The target was a transcriptional regulator from Pseudomonadota, possibly a single domain of it: MNLKQYIAEQGGNATKLAQQMGISLPYLSQMASGKTPISPRRAVEIEKYTNKKVTRIELFSETWREIWPELNSANRSEELHNP

Starting antibody Fv, with the heavy and light chains each numbered sequentially: VH: QVQLVQSGAEVKKPGSSVKVSCKASGGSFRNYAMSWVRQAPGQGLEWMGGILPIFDVINYAQKFQGRVTITADESTSTAYMELSSLRSEDTAVYYCARGRNPGSYLGGLDIWGQGTMVTVSS VL: DIQMTQSPSTLSASVGDRVTITCRASQSVRNELAWYQQKPGKAPKLLIYKASSLESGVPSRFSGSGSGTEFTLTISSLQPDDFATYYCQQDFSGRQTFGGGTKVEIK

All structures, and every gain, loss or lack of change described here, were estimated by computation rather than measured.

The first step introduced heavy Arg30Asn in CDR-H1, where the arginine only grazed target Ser29. Predicted affinity was about the same, and the starting design remained the running best. The shorter, uncharged asparagine made no lasting contact with the target, which suggested that the arginine had contributed little.

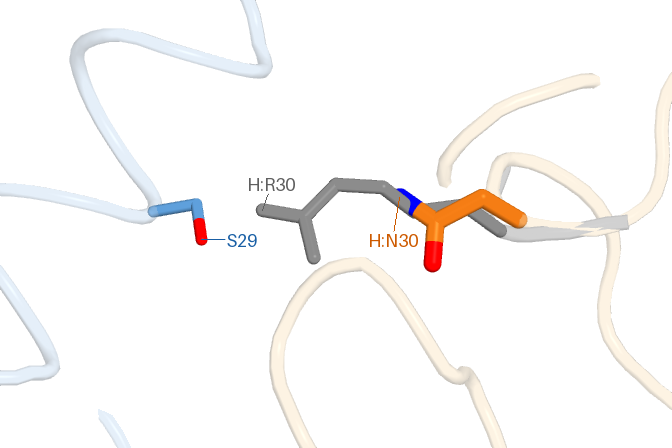
Heavy Arg30Asn beside target Ser29, with the old side chain in gray, the new one in orange and the target in blue. Throughout, dashed lines are the polar contacts of just the one model drawn; some don't hold up in repeat predictions, and the text doesn't count them.

The second step combined heavy Asp56Arg in CDR-H2 with heavy Pro102Trp and Tyr105Asn in CDR-H3. The aspartate had formed a salt bridge with target Lys4, the proline had brushed target Thr15 and Leu25, and the tyrosine had rested against target Gly11 while sharing a backbone hydrogen bond with it. The combination was strongly disfavored by the calculation. No reliable binding arrangement emerged. Placing a positive charge near the lysine was a plausible cause, but the three effects could not be separated.

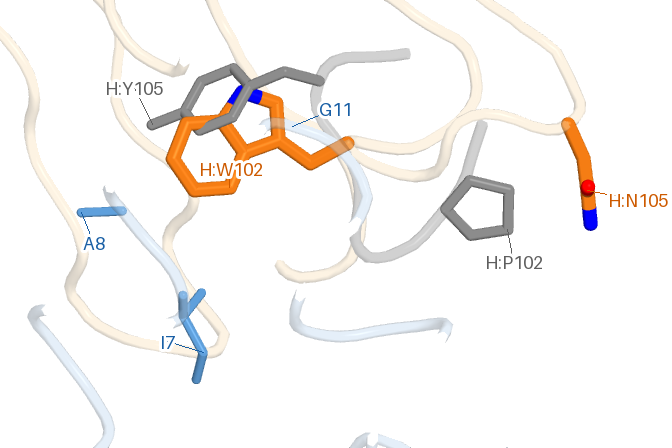
Heavy Pro102Trp and Tyr105Asn overlaid on the earlier complex, with target Ile7, Ala8 and Gly11.

Heavy Phe55Gly removed a CDR-H2 ring that lay among target Ile7, Ala14, Leu25, Leu28 and Ser29. The variant was predicted to bind far worse. Its position on the target became uncertain, probably because glycine had no side chain to fill this largely hydrophobic patch and also loosened the loop.

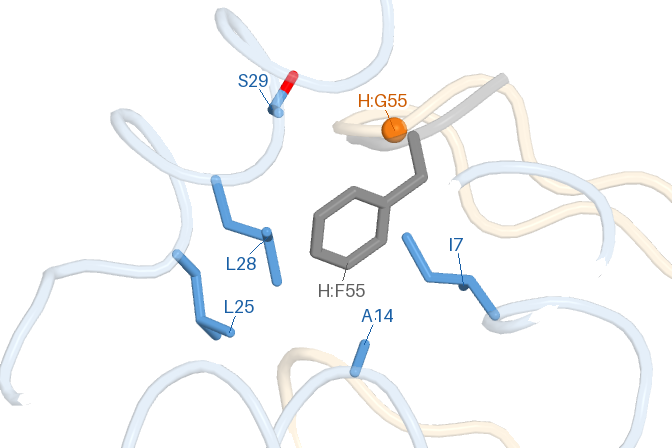
Heavy Phe55Gly overlaid on the earlier complex, with target Ile7, Ala14, Leu25, Leu28 and Ser29.

In the same loop, heavy Val57Arg replaced a valine that sat against target Ile7 and Ala8. This mutation was expected to reduce affinity sharply. The antibody could no longer be placed with confidence, and a long, charged side chain was presumably a poor match for that nonpolar stretch of helix.

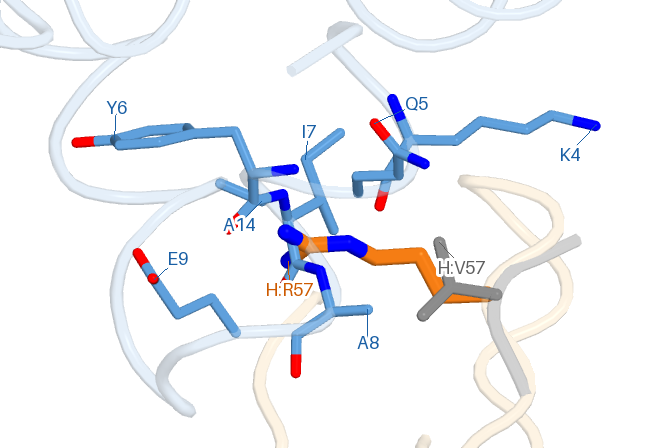
Heavy Val57Arg overlaid on the earlier complex, with target Lys4 through Glu9 and Ala14.

Heavy Tyr105Ser changed the CDR-H3 residue that both leaned on target Gly11 and bonded to it backbone to backbone. The predicted effect was positive, and the variant became the running best. Serine kept the hydrogen bond and gave up the packing. The main chain therefore seemed to supply the useful interaction, and a small side chain may have let it settle more easily against the target loop.

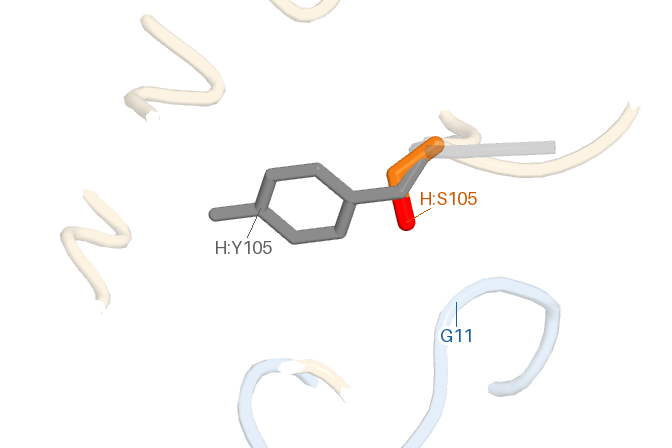
Heavy Tyr105Ser next to target Gly11.

On that background, heavy Val57Pro again altered the valine lying against target Ile7 and Ala8. The calculation strongly disfavored it. No dependable model of the complex resulted. Although proline is compact and nonpolar like valine, it restricts the backbone and lacks an amide hydrogen, so it may have distorted CDR-H2.

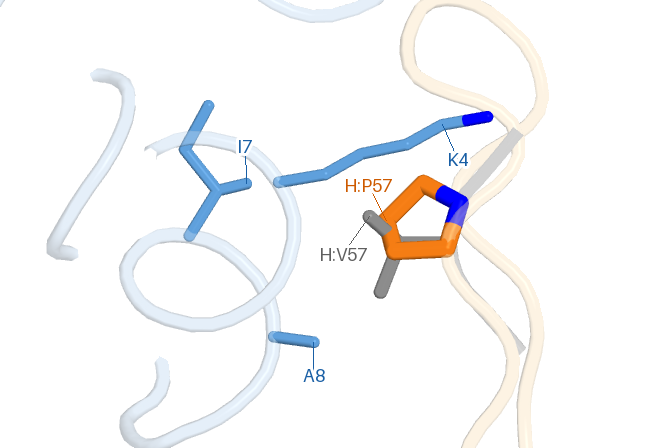
Heavy Val57Pro with target Lys4, Ile7 and Ala8.

Heavy Leu106Gly deleted a CDR-H3 side chain that covered target Gly11 and Gly12. The predicted effect was roughly neutral, and the running best kept its leucine. Glycine retained only a faint contact with target Gly11, implying that the leucine's packing was worth little, or that added flexibility offset its loss.

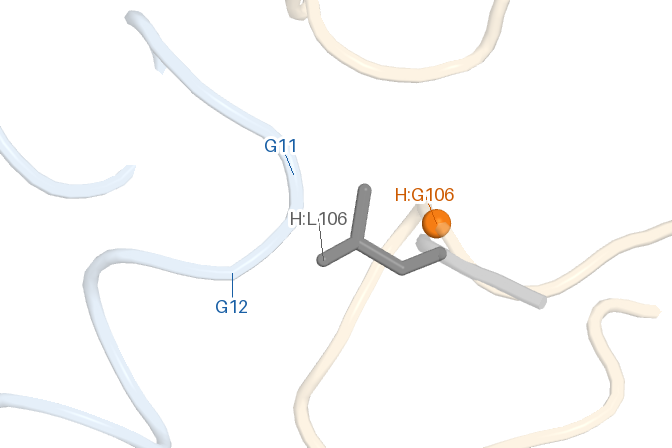
Heavy Leu106Gly beside target Gly11 and Gly12.

The next step joined heavy Asn31Asp in CDR-H1, heavy Asp110Pro in CDR-H3 and light Ser93Tyr in CDR-L3. Neither heavy residue had been in steady contact with the target, while the light serine had skimmed target Glu9 and Gln10. The set was expected to enhance affinity, and all three mutations entered the running best. The heavy positions still made no lasting contact, and the tyrosine reached target Glu9, Gln10 and Gly11 only lightly. These contacts did not explain the gain, and no single mutation could be credited.

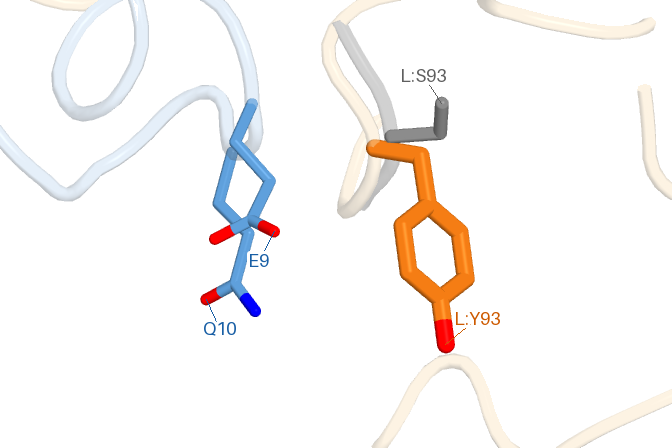
Light Ser93Tyr near target Glu9 and Gln10.

Heavy Ser104Gly removed a CDR-H3 hydroxyl that hydrogen-bonded to the backbone of target Gly11. The variant was predicted to bind much worse than the running best. Glycine merely brushed target Gly11 and Thr15, and a new hydrogen bond from the backbone of heavy Pro102 to target Thr15 did not compensate. The serine's bond probably helped to fix CDR-H3 against the target loop.

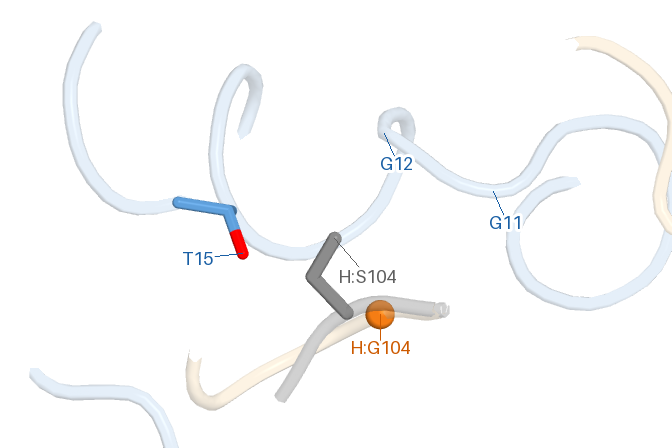
Heavy Ser104Gly with target Gly11, Gly12 and Thr15.

Heavy Asn59Met exchanged a CDR-H2 amide that hydrogen-bonded to the backbone of target Ala8. Computed affinity hardly moved, and the mutation was not retained. Methionine packed against the same alanine, heavy Val57 gained contact with target Lys4, and heavy Asp56 lost a backbone hydrogen bond that it had been making to that lysine. The added packing appeared to balance the lost polar interactions.

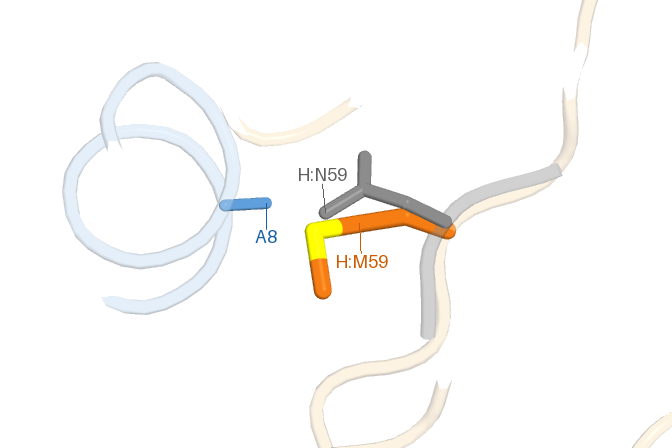
Heavy Asn59Met next to target Ala8.

Heavy Phe55Trp enlarged the ring surrounded by target Ile7, Ala14, Leu25, Leu28 and Ser29. The predicted effect was strongly negative. The variant had no well-defined placement on the target. Together with the glycine result, this suggested a site closely matched to phenylalanine, with too little room for an indole.

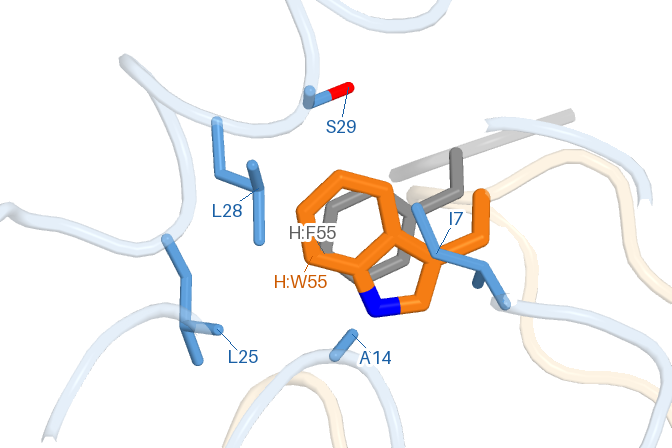
Heavy Phe55Trp among target Ile7, Ala14, Leu25, Leu28 and Ser29.

At the adjacent position, heavy Ile54Leu replaced a residue that rested on target Leu25 and bonded through its backbone to target Ser29. The variant was predicted to bind about equally well, so isoleucine stayed. Leucine preserved the bond but packed against target Ser29 instead. Heavy Arg30 gained a hydrogen bond to that serine, whereas heavy Phe55 lost its packing with target Leu25 and heavy Asp56 its backbone bond to target Lys4. These shifts apparently canceled out.

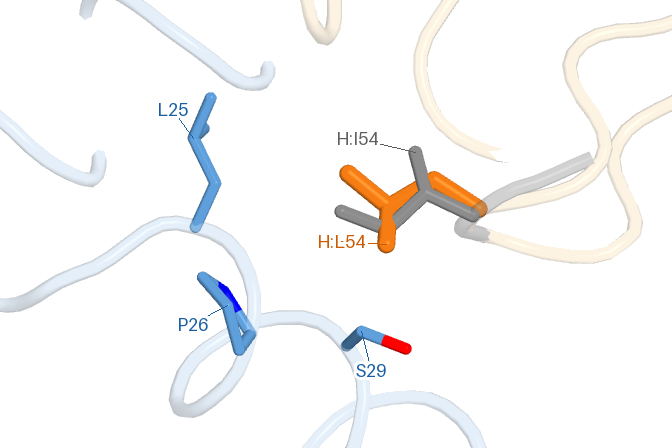
Heavy Ile54Leu with target Leu25, Pro26 and Ser29.

Heavy Gly103Arg added a side chain where CDR-H3 passed lightly over target Ala14, Thr15 and Leu25. It was expected to reduce affinity greatly. No convincing bound arrangement was found. Arginine probably lacked space so near the target, although the loop may also have needed a backbone shape that glycine adopts more readily.

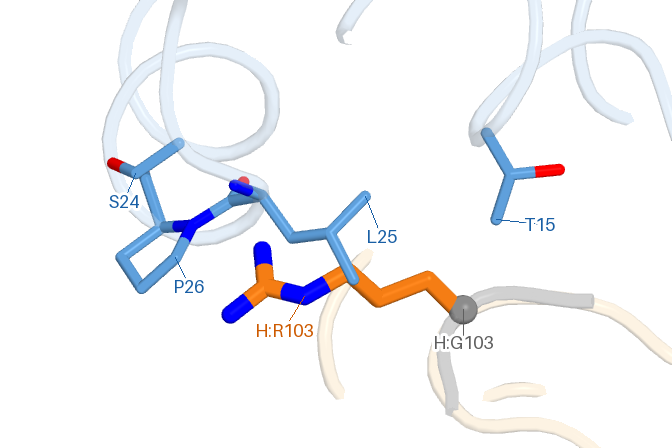
Heavy Gly103Arg overlaid on the earlier complex, with target Thr15, Ser24, Leu25 and Pro26.

Heavy Val57Pro and Leu106Gly were then combined with light Phe92Tyr in CDR-L3. The valine had contacted target Ile7 and Ala8, and the leucine target Gly11 and Gly12. The phenylalanine had lain against target Gln10 and shared a backbone hydrogen bond with target Gly11. This variant was heavily disfavored by the calculation. Its binding geometry was unresolved, as with heavy Val57Pro alone, so the proline may have sufficed to cause the loss. The effect of the tyrosine remained unknown.

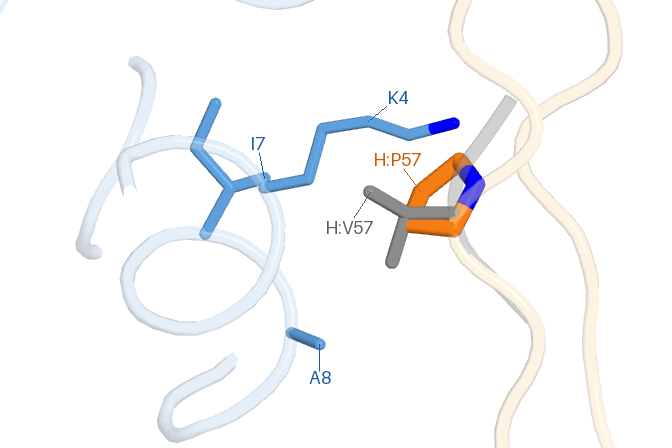
Heavy Val57Pro overlaid on the earlier complex, with target Lys4, Ile7 and Ala8.

Light Gly94Ala added a methyl group to a CDR-L3 residue whose backbone hydrogen-bonded to that of target Glu9. The variant was predicted to bind far worse. Alanine lost the bond and only grazed target Ala8, Glu9 and Gln10. The backbone bond from light Phe92 to target Gly11 also disappeared, as did the packing of heavy Val57 against target Ile7. Even a methyl group seemed enough to prevent the close approach of the two main chains.

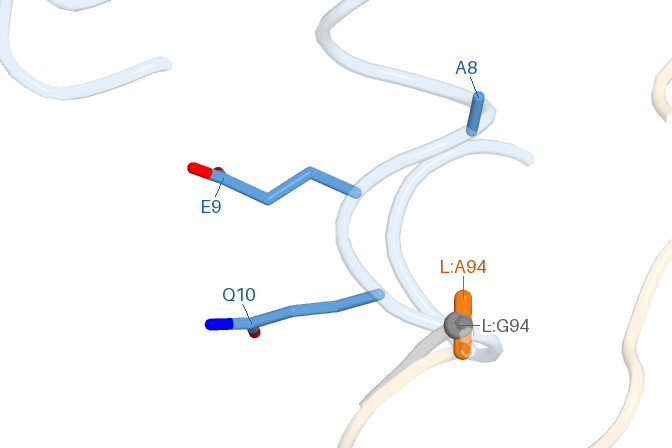
Light Gly94Ala beside target Ala8, Glu9 and Gln10.

Heavy Ser105His replaced the serine introduced earlier, which met target Gly11 through a bond between their backbones. The predicted effect was large and negative. Histidine packed against that glycine and hydrogen-bonded to it through the side chain, but the main-chain bond was gone. As both tyrosine and histidine compared unfavorably with serine, a ring here probably hindered the fit of the loop.

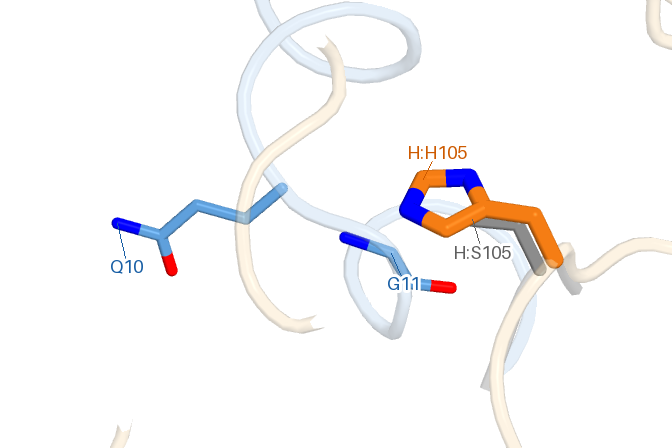
Heavy Ser105His near target Gln10 and Gly11.

Heavy Leu106Glu placed an acidic side chain where leucine lay over target Gly11 and Gly12. The mutation was favored by the calculation and joined the running best. Glutamate maintained the packing on both glycines and added a hydrogen bond to the backbone of target Gly12. Glycines leave their main chain accessible, which may explain why a polar partner helped where simply removing the leucine had made little difference.

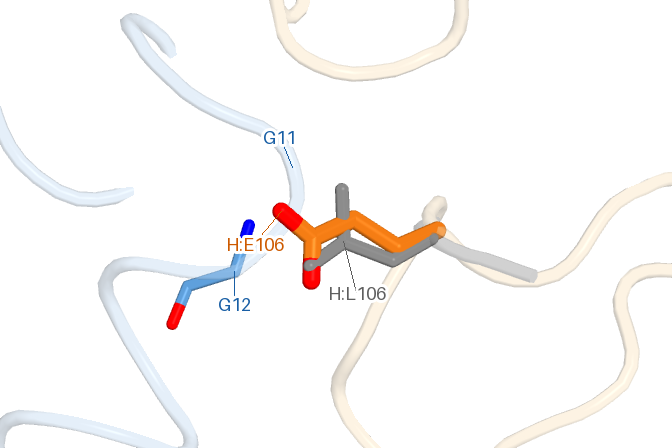
Heavy Leu106Glu beside target Gly11 and Gly12.

Heavy Asp56Tyr, Gly103Ser and Ser104Asn were introduced together. The aspartate had held target Lys4 by a salt bridge and a backbone hydrogen bond, the glycine had skimmed target Gly11, Ala14, Thr15 and Leu25, and the serine had bonded to the backbone of target Gly11. The combination was expected to reduce affinity severely. The complex could not be modeled reliably. Loss of the charge pair and crowding of CDR-H3 were both possible reasons, but neither was isolated.

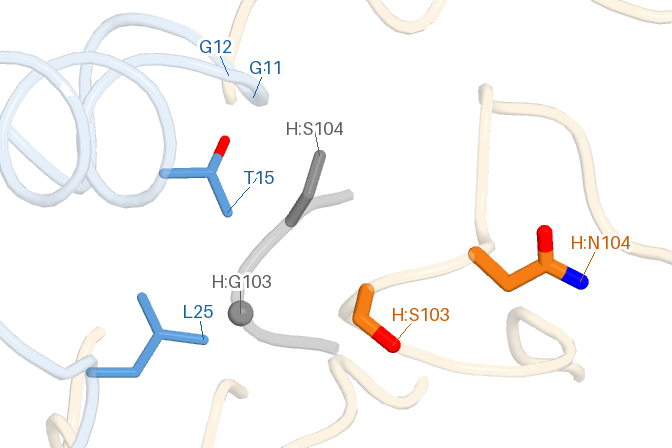
Heavy Gly103Ser and Ser104Asn overlaid on the earlier complex, with target Gly11, Gly12, Thr15 and Leu25.

The overall best design carried heavy Asn31Asp, Tyr105Ser, Leu106Glu and Asp110Pro, together with light Ser93Tyr. It was predicted to bind far better than the starting antibody, and its interface was modeled with confidence.

Final sequence: VH: QVQLVQSGAEVKKPGSSVKVSCKASGGSFRDYAMSWVRQAPGQGLEWMGGILPIFDVINYAQKFQGRVTITADESTSTAYMELSSLRSEDTAVYYCARGRNPGSSEGGLPIWGQGTMVTVSS VL: DIQMTQSPSTLSASVGDRVTITCRASQSVRNELAWYQQKPGKAPKLLIYKASSLESGVPSRFSGSGSGTEFTLTISSLQPDDFATYYCQQDFYGRQTFGGGTKVEIK

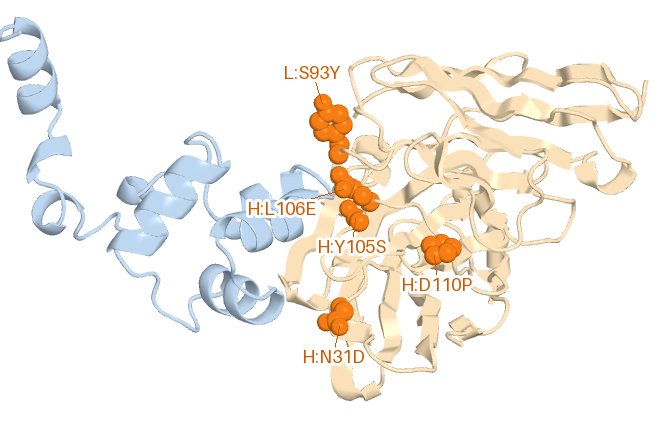
The whole final complex, with the target in pale blue, the antibody in pale orange and the mutated side chains as orange spheres.

Against the target helices, the predictions favored closely fitted nonpolar side chains in CDR-H2: phenylalanine at heavy 55, valine at heavy 57, and either isoleucine or leucine at heavy 54. Heavy Asp56 paired with target Lys4, although it was never tested alone, and heavy 59 accepted asparagine or methionine.

Along target Glu9 to Gly12, they favored hydrogen bonds to the main chain, supplied by small residues at heavy Ser104, heavy Ser105 and light Gly94, by the backbone of light Phe92, and by the side chain of heavy Glu106. The predictions argued against removing or enlarging the ring at heavy 55, arginine or proline at heavy 57, arginine at heavy 103, glycine at heavy 104, a ring at heavy 105, and even a methyl group at light 94.